User: An exposed loop tyrosine marks the site I am looking at on a DUF4249 family protein from Ignavibacteria. How does this nanobody meet it?

Target: MKKFLEILLITTMLLFFSLSCREEVIEPNIFVENVNDPVQLNERNSYTFLLNANSFSMDLTVFPFINSSRSRISVTLIDYQAGYAKLTIQDYDNRERYTYFAAEDISLYTDIIDGYIPESVIIRTEDFSGKIKIELRKSL

Starting nanobody: EVQLVESGGGLVQAGGSLGLSCSASGLTISDARMGWYRQAPGKQREFVARILWGDVTDYADTVKGRFTISRDNAKNTVYLQMNSLKPEDTAVYYCSSRTLEGGEYWGQGTLVTVSS

Predicted starting complex, target first:
């Protein structure tokens, strides 16, 4: 009786550990449900782009309202299936000062933009499938 | 209805100074990205200067140290002070505005001629 109960408890705990070992990936806070219909928020010192893509190709130019030569870019990509997204940041002379390619799952990529105030952000996708969030924020 | 009206253009000798004004109506300049662009004959329009909210300014390399952008929010007016003028500064100068909502507006321009 006592040994059977101990084996049962150990077996139950091992099964529970097996089930518990499946970590829930904390998904980025992406609230875009509509497929191939990007959402943008352009605010003072903050730009956000959200896309839920299925074989989607697009080319979008936006003009962020950043009042600093120091900003932070952030990229999150989940459920990557195919294609790519390309991010380009230009200065006032349309010089490409920053380029980033996204073609895999990215939990959080960040980088510092320094030495120029962003004039434009160009977001291009080519046969892209995945859920992507791109943020550009003023950095102190 | 947004209108941008430039004034202050004219003829000036090299080494001289000239002040331009841009009077805005139909938008609040403190809420917009305001700027100056110029176009010389036979050339593409080029950036000169901009002023963002919080009085943050930015200049083309070719005018840094010679030109100053400023604004008077009470008069809803943007200024471009141009010093140490050179013949290559000869152009039509345009006031521009870009709002947070994405609106882009241009004035009709004012001619600046810098003689040798």
């Amino acid at each position: 009786m006592k040994k059977f109960l101990e084996i049962l408890l150990i077996t139950t705990m091992l099964l529970f550990f097996s089930l518990s070992c499946r970590e829930e990936v904390i998904e980025p806070n992406i609230f875009v449900e509509n497929v191939n219909d990007p959402v943008q928020l352009n605010e003072r010192n903050s730009y956000t782009f959200l896309l839920n893509a299925n074989s989607f190709s697009m080319d979008l130019t936006v003009f962020p309202f950043i009042n600093s030569s120091r900003s932070r870019i952030s990229v999150t990509l989940i459920d990557y299936q195919a294609g790519y997204a390309k991010l380009t940041i230009q200065d006032y002379d349309n010089r490409e000062r920053y380029t980033y390619f996204a073609a895999e799952d990215i939990s959080l990529y960040t980088d510092i933009i320094d030495g120029y105030i962003p004039e434009s952000v160009i977001i291009r996708t080519e046969d892209f499938s995945g859920k992507i969030k791109i943020e550009l924020r003023k950095s102190l | 209805e947004v209108q941008l009206v430039e004034s202050g253009g004219g003829l000036v000798q090299a080494g001289g100074s000239l002040g331009l004004s841009c009077s805005a109506s139909g938008l609040t300049i403190s809420d917009a990205r305001m700027g100056w662009y110029r176009q010389a004959p036979g050339k593409q329009r080029e950036f000169v200067a901009r002023i963002l909210w919080g009085d943050v300014t930015d200049y083309a390399d070719t005018v840094k140290g010679r030109f100053t952008i400023s604004r008077d929010n009470a008069k809803n007016t943007v200024y471009l002070q141009m010093n140490s003028l050179k013949p290559e500064d000869t152009a039509v100068y345009y006031c521009s505005s870009r709002t947070l909502e994405g609106g882009e507006y241009w004035g009709q321009g004012t001619l600046v001629t810098v003689s040798s």

Reply: All structures and binding effects here are computational estimates, which only experiments could confirm. Numbering runs sequentially along each chain and follows no antibody scheme.

The tyrosine, target Tyr92, lies against the binder's framework Phe47. Binder Asp31 forms a salt bridge with target Arg44, while binder Arg33 and Arg50 both pair with target Glu119. CDR2 gathers around target Asn67, and CDR3 covers target Phe63 and Phe65.

User: What happens in the first round, with histidine in place of Trp53 in CDR2?

Reply: Predicted affinity is higher, and this design becomes the parent. Tryptophan rests against target Arg44, Asn45 and Asn67. Histidine keeps the backbone hydrogen bond to Asn67, adds side-chain bonds to Asn45 and Asn67, and touches target Phe65. Binder Arg33 also gains contacts with target Phe65 and Ile66. In this setting, a polar ring may suit the two amides.

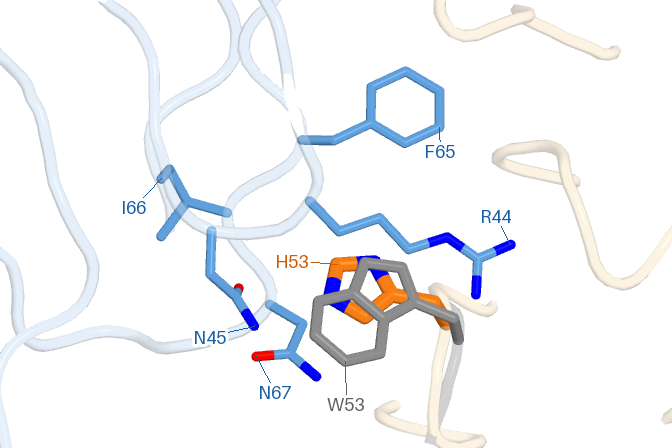
Histidine (orange) in place of Trp53 (gray), with target Arg44, Asn45, Phe65, Ile66 and Asn67 in blue. Throughout, dashed lines are the polar contacts of just the one model drawn; the text counts only contacts that most of the models share.

User: And isoleucine in place of Arg98, in CDR3?

Reply: Predicted affinity is about the same, so the parent stays. Either side chain leans on target Phe63, suggesting that this contact needs no positive charge.

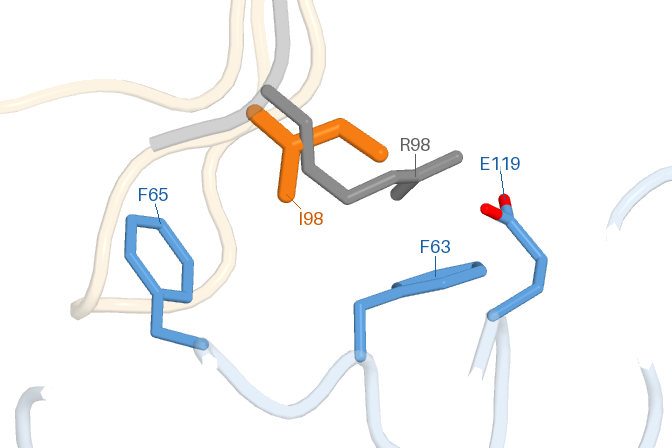
Isoleucine in place of Arg98, with target Phe63, Phe65 and Glu119.

User: What about serine in place of His53?

Reply: That lowers predicted affinity. Serine still hydrogen-bonds to target Asn67, but loses the bond to Asn45 and the ring's packing against Arg44, Phe65 and Asn67. It is probably too small to span this patch.

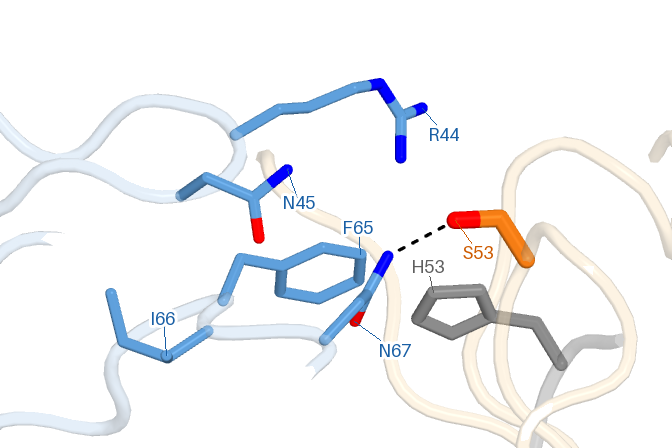
Serine in place of His53, with target Arg44, Asn45, Phe65 and Asn67.

User: How does tyrosine in place of Arg98 fare?

Reply: Predicted affinity is lower. Tyrosine reaches target Phe65 as well as Phe63, while binder Arg33 trades a backbone partner on the target, Ile66, for Glu119. The same trade is harmless with isoleucine, so the contacts leave the drop unexplained.

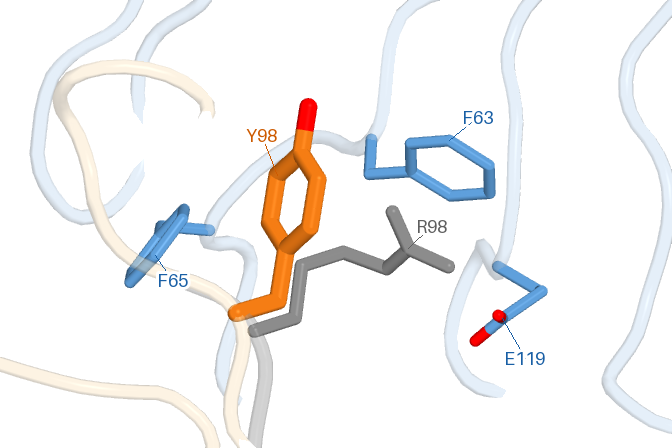
Tyrosine in place of Arg98, with target Phe63, Phe65 and Glu119.

User: What of glutamate in place of Val56, together with glutamine in place of Leu100?

Reply: Predicted affinity is far lower, and no reliable bound arrangement emerges. In the parent, Val56 in CDR2 touches target Asn67, and Leu100 in CDR3 lies against target Asn42, Glu43 and Phe65. Making both polar may spoil that packing, but neither replacement can be blamed alone.

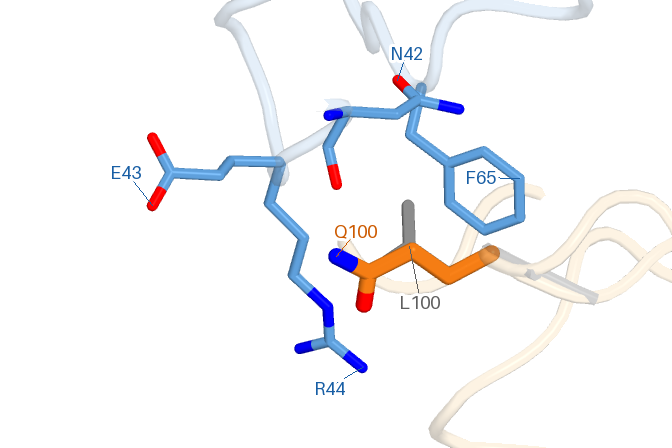
Glutamine in place of Leu100, overlaid on the parent's pose, with target Asn42, Glu43, Arg44 and Phe65.

User: And lysine in place of Tyr59, in CDR2?

Reply: Predicted affinity is essentially unchanged. Both residues only graze target Tyr92, so there seems little to gain or lose.

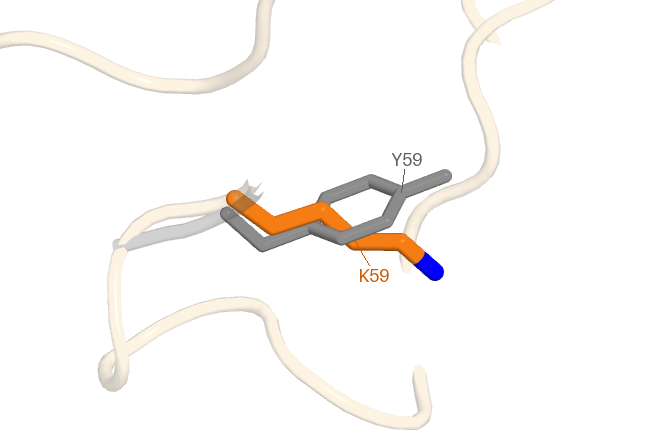
Lysine in place of Tyr59, with no target residue near enough to draw.

User: What about histidine in place of Tyr59?

Reply: Again predicted affinity holds level, and the parent keeps tyrosine. Histidine is just as marginal a neighbor of target Tyr92. Binder Arg33 loses its bond to the target's Ile66 backbone at no apparent cost.

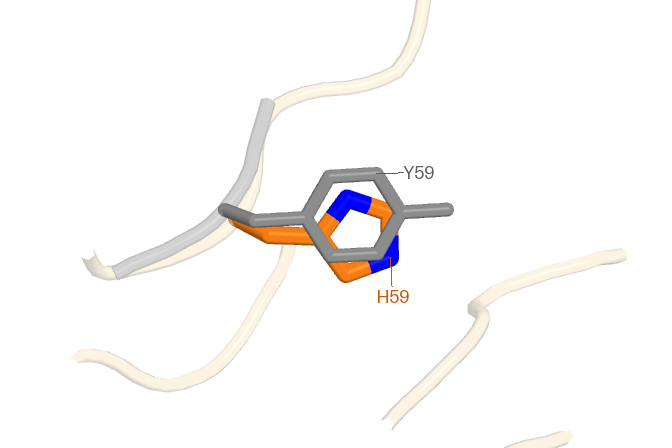
Histidine in place of Tyr59, with no target residue within drawing range.

User: What comes of isoleucine in place of Arg50, plus isoleucine in place of Arg98?

Reply: The pair gives higher predicted affinity, and both replacements enter the parent. Arg50, in CDR2, contacts target Ile117 and pairs with Glu119, whereas isoleucine settles against target Tyr92. Position 98 stays on target Phe63. Binder Arg33 now packs against both rings and hydrogen-bonds to the tyrosine.

Since Ile98 alone makes no difference, position 50 probably drives the gain. Removing one of two arginines that share a glutamate may let the other fit better, even at the price of a salt bridge.

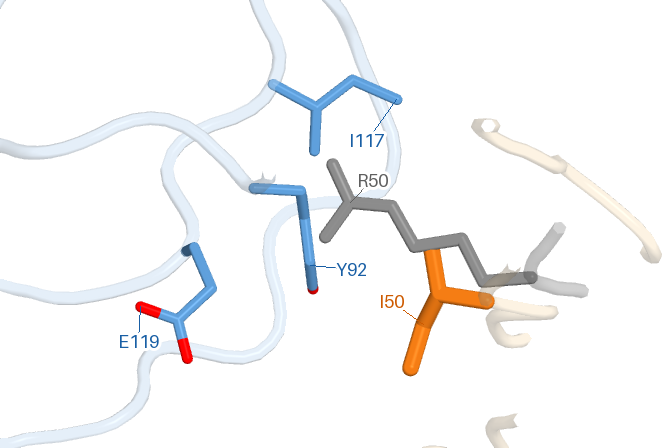
Isoleucine in place of Arg50, with target Tyr92, Ile117 and Glu119.

User: From there, what about arginine in place of Ile50 and tryptophan in place of His53?

Reply: Predicted affinity is much lower. Arginine regains target Ile117 and Glu119, but both it and binder Arg33 lose touch with target Tyr92. Tryptophan lacks histidine's side-chain bonds to target Asn45 and Asn67, though it bonds to the Phe65 backbone. This round alone cannot separate the two effects.

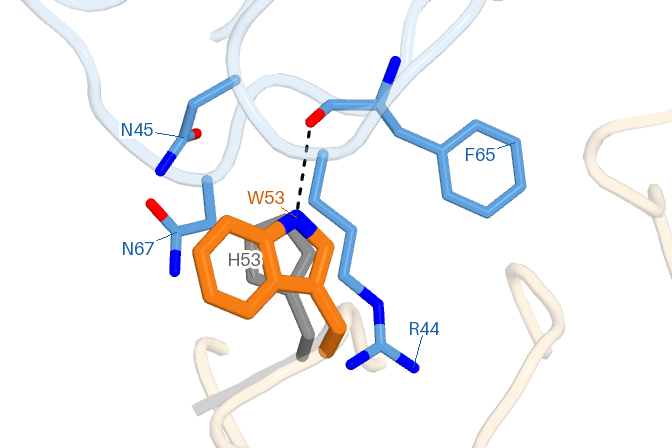
Tryptophan in place of His53, with target Arg44, Asn45, Phe65 and Asn67.

User: And tryptophan in place of Val56?

Reply: It leaves predicted affinity far lower. Valine touches only target Asn67, while tryptophan also bonds to that residue's backbone and reaches target Ser68 and Ile117. However, the binder's framework Asp61 loses a salt bridge with target Arg95. The added bulk may shift the binder enough to outweigh the local gains.

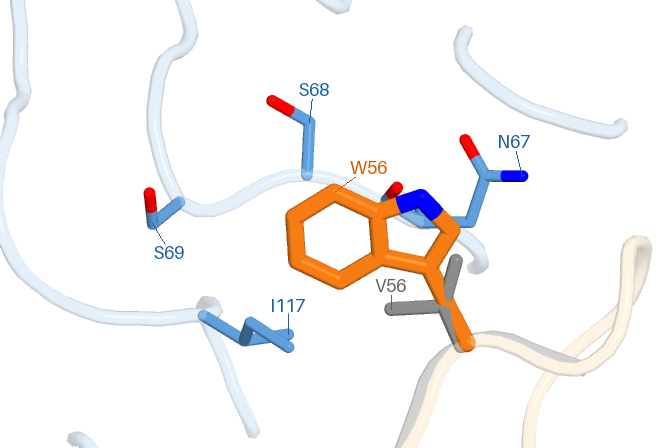
Tryptophan in place of Val56, with target Asn67, Ser68, Ser69 and Ile117.

User: What does tryptophan in place of His53 do by itself?

Reply: Predicted affinity hardly moves, so histidine stays. Tryptophan gives up the side-chain hydrogen bonds but adds packing against target Asn45 and Ile66, which may compensate. Histidine's earlier advantage therefore seems to depend on its surroundings, and restoring Arg50 looks like the main cause of the large drop when the two are combined.

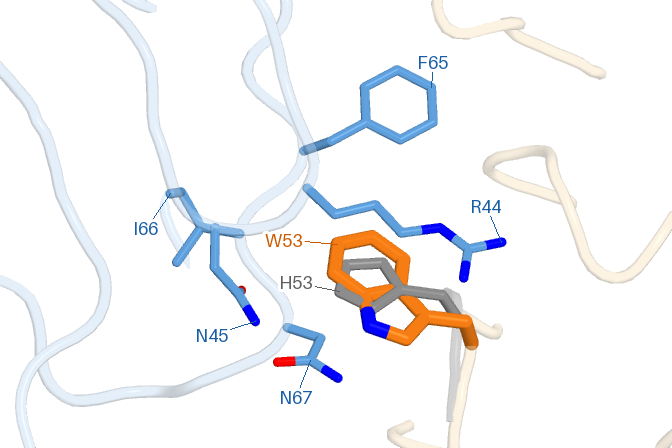
Tryptophan in place of His53, with target Arg44, Asn45, Phe65, Ile66 and Asn67.

User: How about asparagine in place of Gly54, in CDR2?

Reply: Predicted affinity is far lower. Both residues merely brush target Asn67. Binder Leu100 loses contact with target Asn42, but that hardly explains so large an effect.

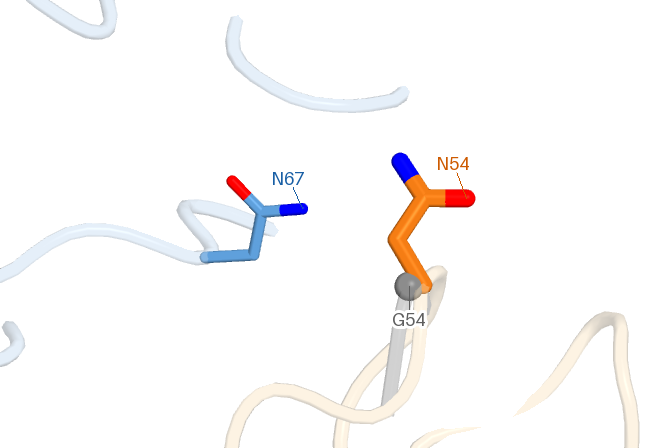
Asparagine in place of Gly54, with target Asn67.

User: And glutamine in place of Arg33, in CDR1?

Reply: Predicted affinity falls steeply, and the binder can no longer be placed with confidence. Arginine lies against target Phe63, Phe65 and Tyr92, hydrogen-bonds to Tyr92 and the Pro64 and Glu119 backbones, and forms a salt bridge with Glu119. Shorter, neutral glutamine presumably cannot supply that mix of reach, charge and hydrogen-bond donors.

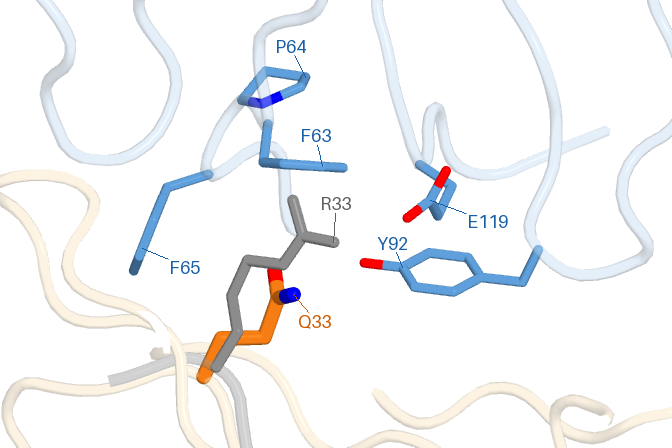
Glutamine in place of Arg33, overlaid on the parent's pose, with target Phe63, Pro64, Phe65, Tyr92 and Glu119.

User: What happens with aspartate in place of Gly54?

Reply: Predicted affinity is higher, making this the new parent. Like glycine, aspartate scarcely meets target Asn67, so direct contacts offer no explanation. Because similarly sized asparagine fares badly, the negative charge may be what helps, although no new salt bridge appears.

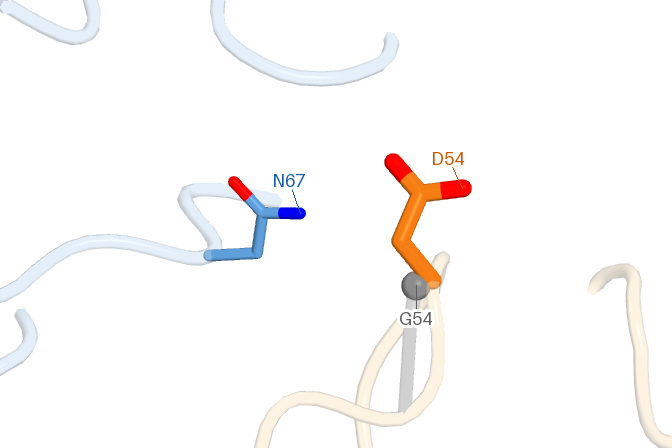
Aspartate in place of Gly54, with target Asn67.

User: And arginine in place of Ile50, with phenylalanine in place of Val56?

Reply: Together they make predicted affinity far lower. Arginine exchanges target Tyr92 for Ile117 and Glu119, while phenylalanine spreads from target Asn67 to Ser68 and Ile117. Binder Arg33 loses its hold on target Phe63 and Tyr92. Both replacements echo earlier losses, so either could contribute.

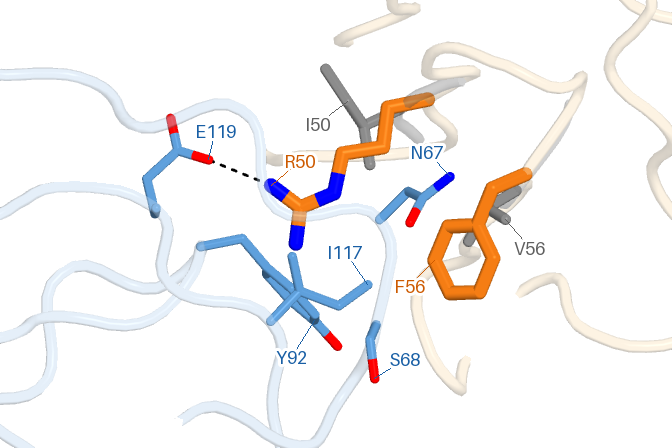
Phenylalanine in place of Val56 and arginine in place of Ile50, with target Asn67, Ser68, Tyr92, Ile117 and Glu119.

User: What about threonine in place of Ala32, in CDR1?

Reply: There is no real change in predicted affinity, and alanine remains. Either residue sits at the fringe of target Phe65.

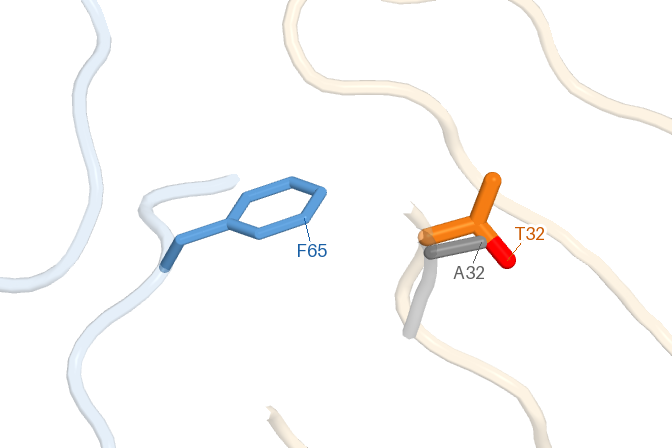
Threonine in place of Ala32, with target Phe65.

User: Which design comes out best overall?

Reply: The parent carrying Ile50, His53, Asp54 and Ile98. Its predicted affinity is far higher than the starting nanobody's, and its interface is modelled with confidence.

Final nanobody: EVQLVESGGGLVQAGGSLGLSCSASGLTISDARMGWYRQAPGKQREFVAIILHDDVTDYADTVKGRFTISRDNAKNTVYLQMNSLKPEDTAVYYCSSITLEGGEYWGQGTLVTVSS

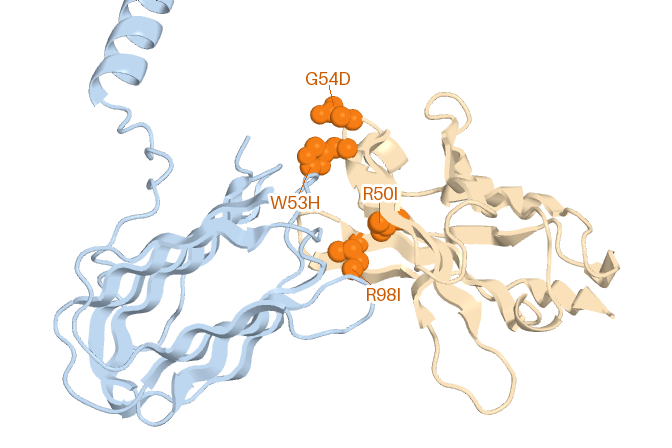
The final complex, with the target pale blue, the binder pale orange and the side chains that differ from the start as orange spheres.

User: So what does this target want from a binder?

Reply: The predictions favor an arginine at binder position 33, reaching target Glu119 among the rings of Phe63, Phe65 and Tyr92. Beside it, they prefer nonpolar isoleucine at 50, against target Tyr92, over a second arginine. Position 53 needs a ring, histidine or in some settings tryptophan, over target Arg44, Asn45 and Asn67. Compact valine suits 56, and aspartate is favored at 54 for unclear reasons.

Binder Leu100 and Ile98 cover the target's phenylalanines, though arginine serves equally at 98 where the two are compared. Binder Phe47 packing and the Asp31 and Asp61 salt bridges round out the modelled interface but are untested, while 32 and 59 tolerate the replacements tried.

The predictions disfavor glutamine at 33, serine at 53, asparagine at 54, bulky aromatics at 56, tyrosine at 98, and making 56 and 100 polar together, even where such replacements add contacts.